# Substitutions in a nanobody designed against a molybdopterin biosynthesis enzyme

Target, a molybdopterin biosynthesis enzyme: MKFRIACIVLSDRAAAGEREDACLPIFRARLEPIYEIVRALVIPDEPAALQAELIDLADAERVDCILTSGGTGLAPRDRTPQATAAILDYEVPGIAEAIRAAALPRVRTAMLSRALAGVRHRTLIVNLPGSPRAVAESLDVFLPTLPHALELLSERPTDHA

Starting nanobody, numbered sequentially along the chain: ELQLVESGGGLVQAGGSLTVSCAASGFDFSSSAMGWSRQAPGKERELVAAILSSGIAPYADTVKGRFTISRDNAKNTLYLQMNSLKPEDTAMYYCAKRIETGSRSYYYWGQGTQVTVSG

Backbone model:
Amino acid sequence: MKFRIACIVLSDRAAAGEREDACLPIFRARLEPIYEIVRALVIPDEPAALQAELIDLADAERVDCILTSGGTGLAPRDRTPQATAAILDYEVPGIAEAIRAAALPRVRTAMLSRALAGVRHRTLIVNLPGSPRAVAESLDVFLPTLPHALELLSERPTDHA
Amino acid sequence: ELQLVESGGGLVQAGGSLTVSCAASGFDFSSSAMGWSRQAPGKERELVAAILSSGIAPYADTVKGRFTISRDNAKNTLYLQMNSLKPEDTAMYYCAKRIETGSRSYYYWGQGTQVTVSG
Repeated sequence: MKFRIACIVLSDRAAAGEREDACLPIFRARLEPIYEIVRALVIPDEPAALQAELIDLADAERVDCILTSGGTGLAPRDRTPQATAAILDYEVPGIAEAIRAAALPRVRTAMLSRALAGVRHRTLIVNLPGSPRAVAESLDVFLPTLPHALELLSERPTDHA
Repeated sequence: ELQLVESGGGLVQAGGSLTVSCAASGFDFSSSAMGWSRQAPGKERELVAAILSSGIAPYADTVKGRFTISRDNAKNTLYLQMNSLKPEDTAMYYCAKRIETGSRSYYYWGQGTQVTVSG
């Protein structure tokens, strides 16, 4: 059985239909050969909307991994990391560290990213940058380790009903 | 035809409480994700609370602990109970319905009801 992944793009303009989203097609191209994408959404940059989706996906749908794109910089509406952190059981800092480190030689402002990754119950949640190129580059960095990470989470005791 | 009609806005003193409500029609309310957005003059619209059909209800940090969203599926009515109001809460408050079209998820909102917090 394929691991189940959800993808969430945060973009006020794309959610409003004022711009086409270019990140979901990248997620589909890179993930669908190996994974089942059970939900792929573009939502506005709203922490409450993001948390609702993350909690539903982790707790009710019980997906294995959630990838978010956008809202990780310094702008006032960039609140993806805070919203994510508030619902995590624990952080997995090495993923975001590796993504930033790989980008630094080409893009010095990668150090300004506040992206994080962590686990809620048995779901891995990873924040990615908002541009299509940055998404593709971030996936190059961590996707090789993703199957192992999900296998480790699948060996843990399930919920406590 | 999809309609969201807000009511219950008004003038309230700082520290006070107010409940706004939204009468919804033209869609399956009980299966829909709903929310409240607000917009103060010169500021961007902010989704302050959402509620899924499952009852999961996350809040924006600026209102967490003070505001409570709820729904009455039998009456197709959405509520926002606002306690410990501050002048910064002064805004037009909009009932919001989540729309999903293909891969897009966004909010459609009504005409709004004005909440003014003085003092």

All structures and effects on binding reported here were predicted computationally, not measured.

## CDR3 and the neighbouring CDR2 contacts

The substitution Y107D was predicted to weaken binding greatly. Binder Y107, in CDR3, had only grazed target A49, yet the aspartate variant could not be placed reliably on the target. So slight a contact did not explain the loss, although the aromatic ring may have supported the shape of the loop.

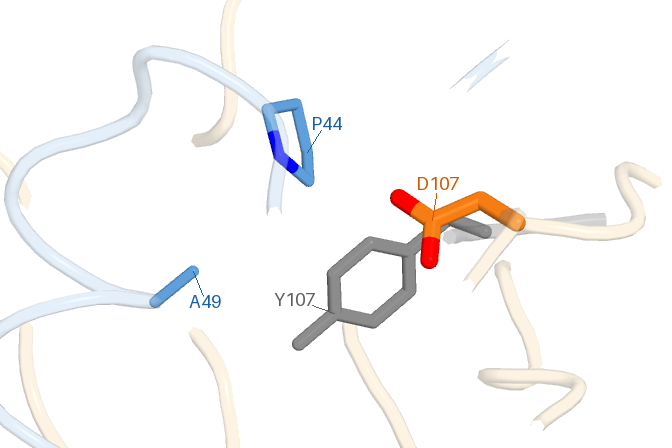
Y107D laid onto the earlier design's pose near target P44 and A49, with the old side chain gray, the new one orange and target residues blue. Each close-up shows one of several predicted models, with close polar atoms joined by dashes; only those that persist from model to model count as bonds in the text.

Binding was next computed for R98H, which hurt it severely. Binder R98, in CDR3, had formed a salt bridge with target E53, and with histidine no dependable binding orientation emerged. Histidine is shorter and mostly uncharged at neutral pH, so it probably lacked both the reach and the charge for this pairing.

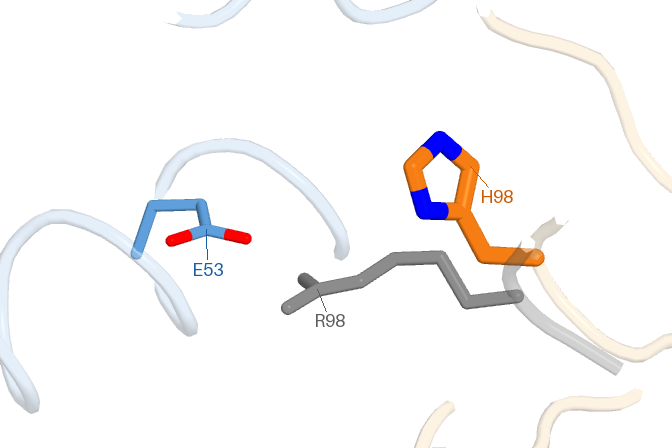
R98H laid onto the earlier design's pose, with target E53.

The P58F variant was predicted to engage the target far less strongly than the running best, still the starting design. Binder P58, in CDR2, had rested against Q51 and A52 on a target helix. The variant's placement was uncertain, but a phenyl ring may have been too large to sit so close to the helix.

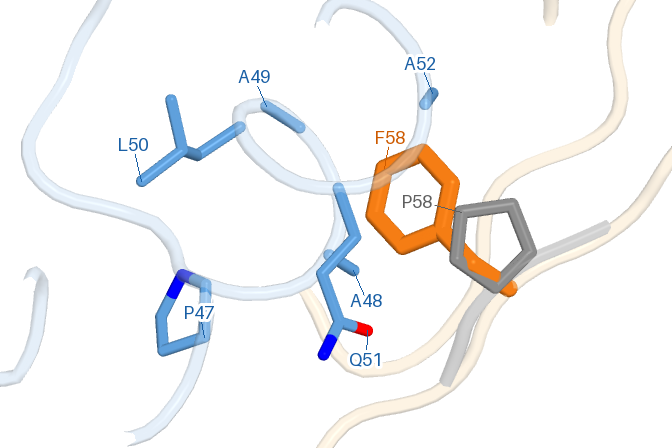
P58F laid onto the earlier design's pose, beside target residues P47 through A52.

In terms of predicted binding, E100Q was a large improvement over the running best. Binder E100, in CDR3, had held its negative charge near that of target E53, whereas glutamine lay against target L41. The neutral amide, similar in size, probably relieved repulsion in this setting. This candidate became the running best.

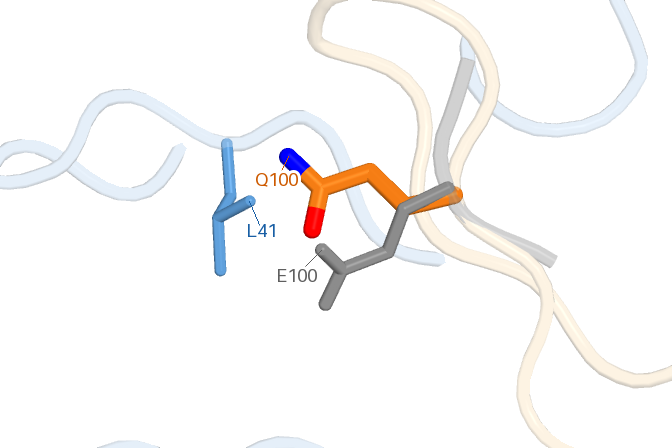
E100Q with target L41.

Together, S103Y and Y107N sharply weakened modelled binding and were not kept. Binder S103 had made a side-chain hydrogen bond to target R28 and a main-chain one to the backbone of V42, while binder Y107 had brushed target A49. No trustworthy arrangement was obtained for the variant. Crowding beside the target's V42 strand or removal of the ring at binder position 107 could each have been responsible.

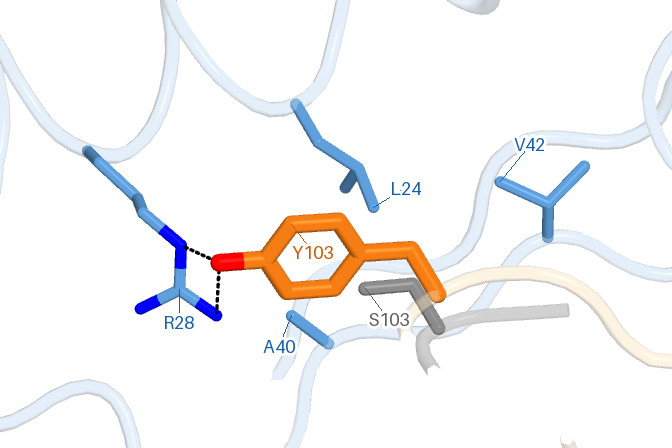
S103Y with target L24, R28, A40 and V42.

Binding was modelled for R104I with S105A, which plainly helped. In CDR3, binder R104 had hydrogen-bonded to the backbone of target A15 and touched A15 and G17; isoleucine kept only the packing against A15. Binder A105 preserved the backbone hydrogen bond that serine had made with target V42. Less polar side chains may have been easier to bury here, but this candidate alone could not apportion the gain. Both substitutions were carried forward.

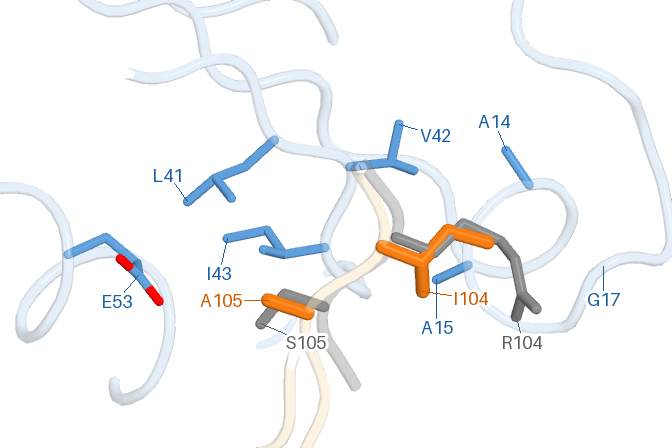
R104I and S105A with target A14, A15, G17, L41, V42, I43 and E53.

The variant carrying S53G and I104R was expected to engage the target about as strongly as the running best, which was retained. Binder position 53, in CDR2, made no persistent contact as either serine or glycine. R104 regained its contacts with target A15 and G17, while binder L52 lost touch with target I55 and binder Q100 with target L41. These differences may have offset one another.

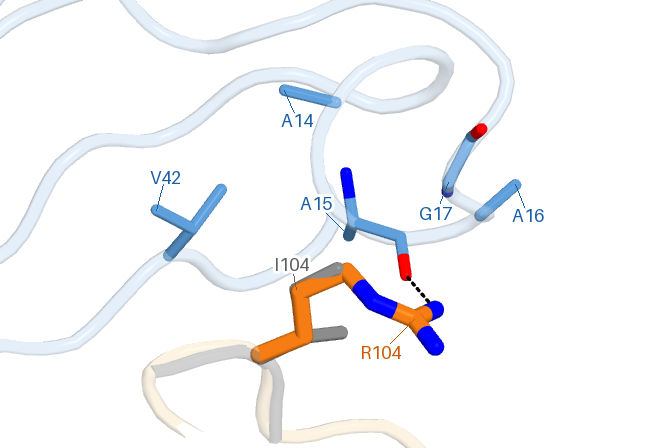
I104R with target residues A14 through G17 and V42.

For predicted binding, P58W with Q100Y was a large step backward from the running best. Binder P58 had lain against target Q51 and A52, and binder Q100 against target L41, but the doubly aromatic variant found no well-defined position. The result fitted the size limit suggested by P58F, although the tyrosine could also have contributed.

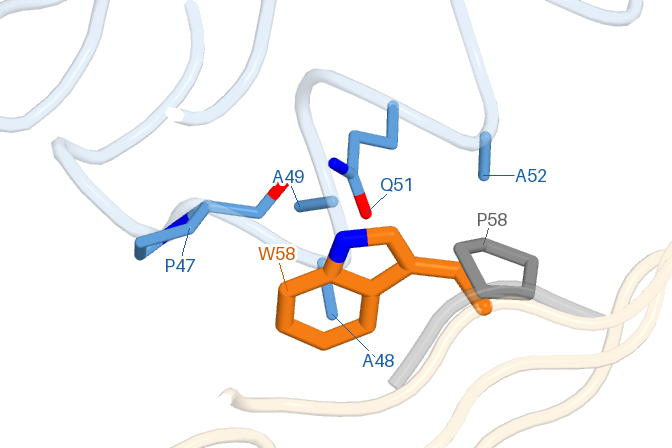
P58W laid onto the earlier design's pose, with target P47, A48, A49, Q51 and A52.

On its own, I104R left predicted binding essentially as it was, and isoleucine was kept. Arginine again added a hydrogen bond to the backbone of target A15 and contact with G17, while binder L52 ceased to touch target I55. Because either residue served at position 104, the earlier joint gain more likely came from S105A, an effect that the unchanged backbone bond to target V42 did not explain.

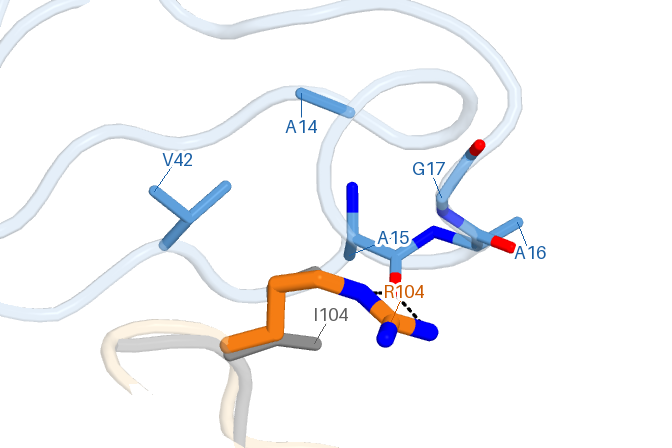
I104R beside target A14, A15, A16, G17 and V42.

## The target's helix face and adjoining strand

Binding was computed for L52I with I56L, which neither helped nor hurt appreciably. In CDR2, binder I52 met target A52, I55 and D56 just as leucine had, and binder L56 maintained the contact with target I55. This stretch of helix appeared to accept either branching pattern in nonpolar side chains of equal size. The running best was unchanged.

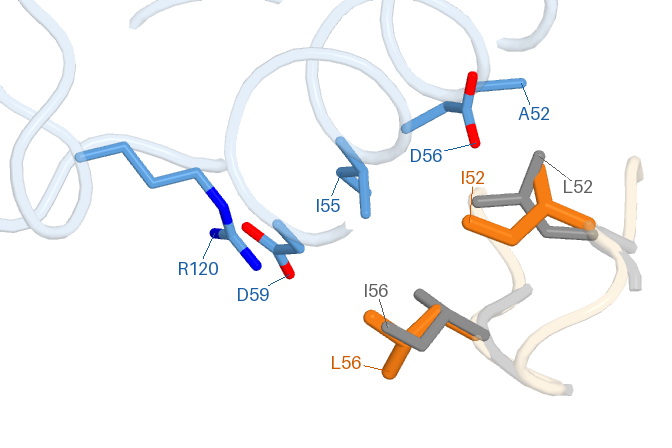
L52I and I56L with target A52, I55, D56, D59 and R120.

The P58V variant was predicted to hold the target about as firmly as the running best, and was not adopted. Valine preserved proline's contacts with target Q51 and A52 and also reached A48. The proline ring therefore seemed dispensable, provided that its replacement was compact.

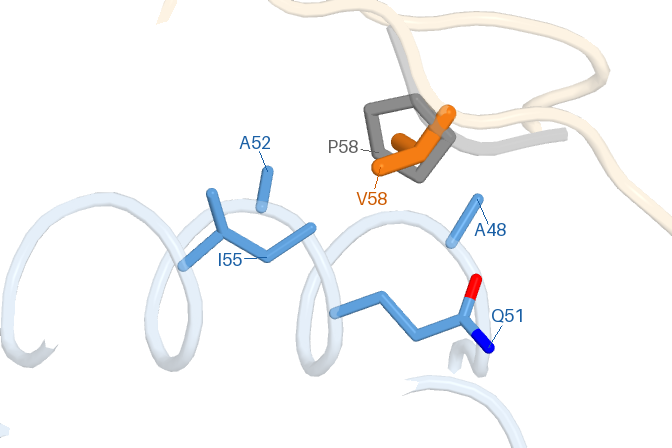
P58V with target A48, Q51, A52 and I55.

In modelled binding, I104G with A105S fell far behind the running best. Binder I104 had leaned on target A15, and binder A105 had paired with the backbone of target V42. In the variant the nanobody shifted, leaving G104 only skimming target L41, and S105 skimming L41 and E53.

Binder R98 gained a salt bridge with target D56, but three binder-to-target contacts disappeared: the backbone bond from S103 to V42, the packing of Q100 against L41 and the salt bridge from E44 to R77. Glycine's flexibility may have loosened the pairing of CDR3 with the strand, and restoring serine may have added to the cost. Neither substitution was kept.

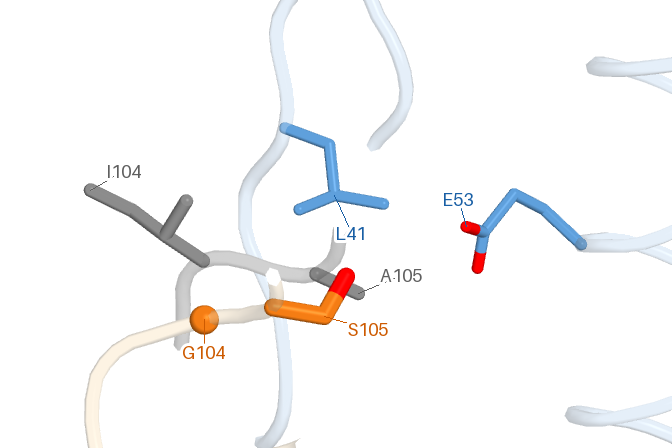
I104G and A105S with target L41 and E53, the old binder laid onto the new pose.

The predicted effect of A33I was to strengthen binding clearly. Binder A33, in CDR1, had made no lasting contact, whereas the larger isoleucine reached target D56 on the helix. Binder R98 also gained packing against its salt-bridge partner, target E53. Isoleucine probably filled space that alanine had left open, and this candidate became the running best.

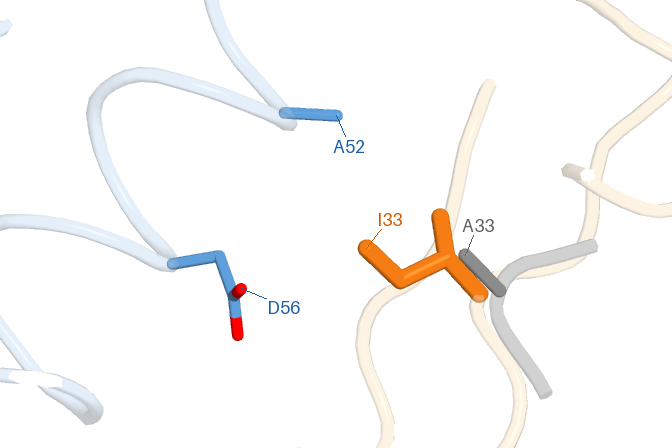
A33I with target A52 and D56.

Binding was modelled for Q100E, which made no real difference, so glutamine stayed. Glutamate retained the contact with target L41 and formed a salt bridge with target R39, whereas in the starting design it had sat near the acidic target E53. The intervening substitutions at binder positions 33, 104 and 105 may have let it settle among more compatible neighbours. The large earlier benefit of E100Q thus appeared to depend on the surrounding sequence.

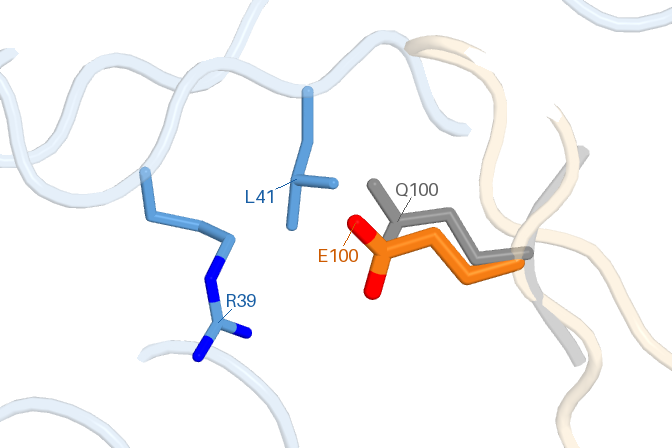
Q100E with target R39 and L41.

The P58T variant was expected to engage the target about as strongly as the running best, and proline was retained. Threonine kept the contact with target Q51, gave up that with A52, and both touched A48 and hydrogen-bonded to its backbone. The added bond brought no evident gain, suggesting that size mattered more than polarity at this binder position.

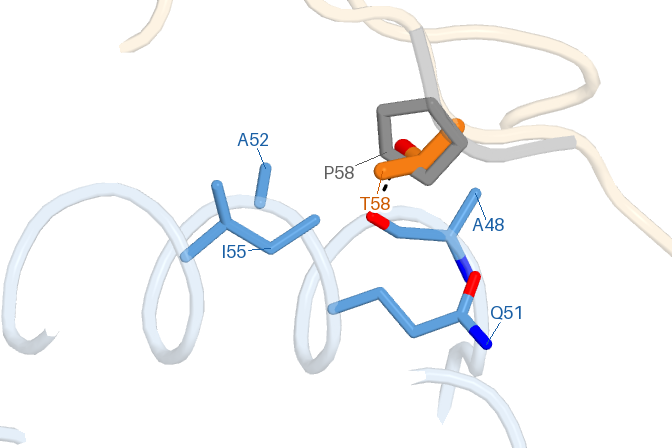
P58T with target A48, Q51, A52 and I55.

In terms of computed binding, L52K was a large loss relative to the running best and was not kept. Binder L52 had nestled against target A52, I55 and D56. Lysine instead formed salt bridges with target D56 and E61, while coming close to the positively charged target R39.

The nanobody moved as well. In its framework, L47 exchanged a backbone hydrogen bond with target E46 and packing against A48 for contacts with Q51, and binder E44 gained a salt bridge with target R79. Binder I33 lost its contact with target D56. The new charge pairs apparently could not compensate for the loss of a close nonpolar fit.

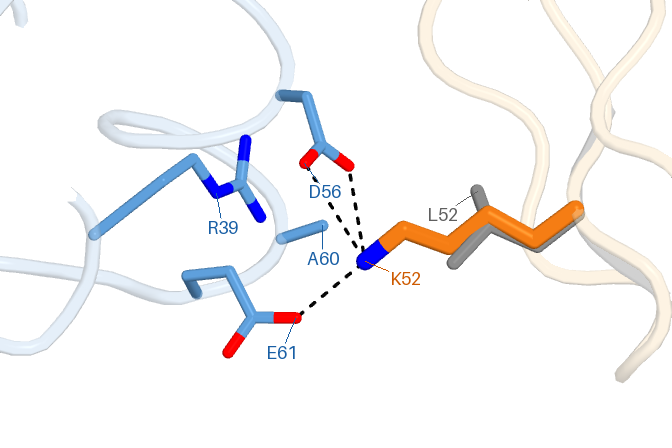
L52K with target R39, D56, A60 and E61, the old binder laid onto the new pose.

## The whole interface

The best design overall carried A33I, E100Q, R104I and S105A. It was predicted to bind far more strongly than the starting nanobody, and its interface was modelled with confidence.

Its sequence was: ELQLVESGGGLVQAGGSLTVSCAASGFDFSSSIMGWSRQAPGKERELVAAILSSGIAPYADTVKGRFTISRDNAKNTLYLQMNSLKPEDTAMYYCAKRIQTGSIAYYYWGQGTQVTVSG

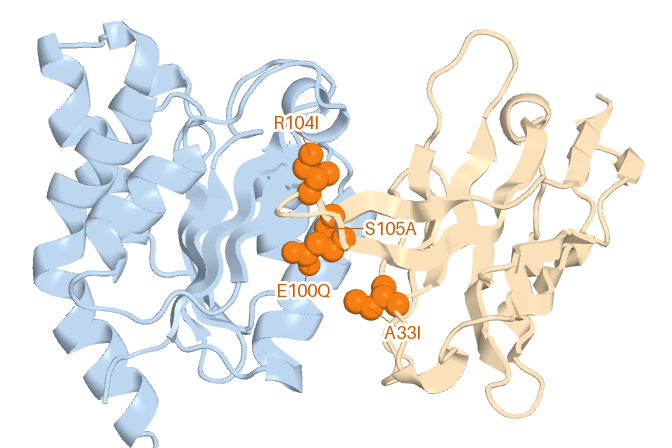
The whole final complex, with the target pale blue, the binder pale orange and the side chains that differ from the start as orange spheres.

Along the target helix spanning A48 to D56, the predictions favored aliphatic binder side chains: isoleucine at 33, and leucine or isoleucine at 52 and 56. Binder position 58 suited a compact residue such as proline, valine or threonine, and position 98 suited arginine paired with target E53. Framework contacts from binder L47 to target E46, A48 and A49, and from binder D61 to target R79, were present but never varied.

At the target strand, the predictions favored backbone pairing with V42 through small binder residues, serine at 103 and alanine at 105. Binder position 104 accepted isoleucine or arginine. Glutamine at 100 fitted against target L41, and glutamate matched it only in a design where it paired with target R39.

The predictions argued against aromatic bulk at binder position 58, lysine at 52, histidine at 98 and replacing Y107 with aspartate. Tyrosine at 100 or 103, glycine at 104 and asparagine at 107 also warranted caution, though each was examined only alongside a second substitution.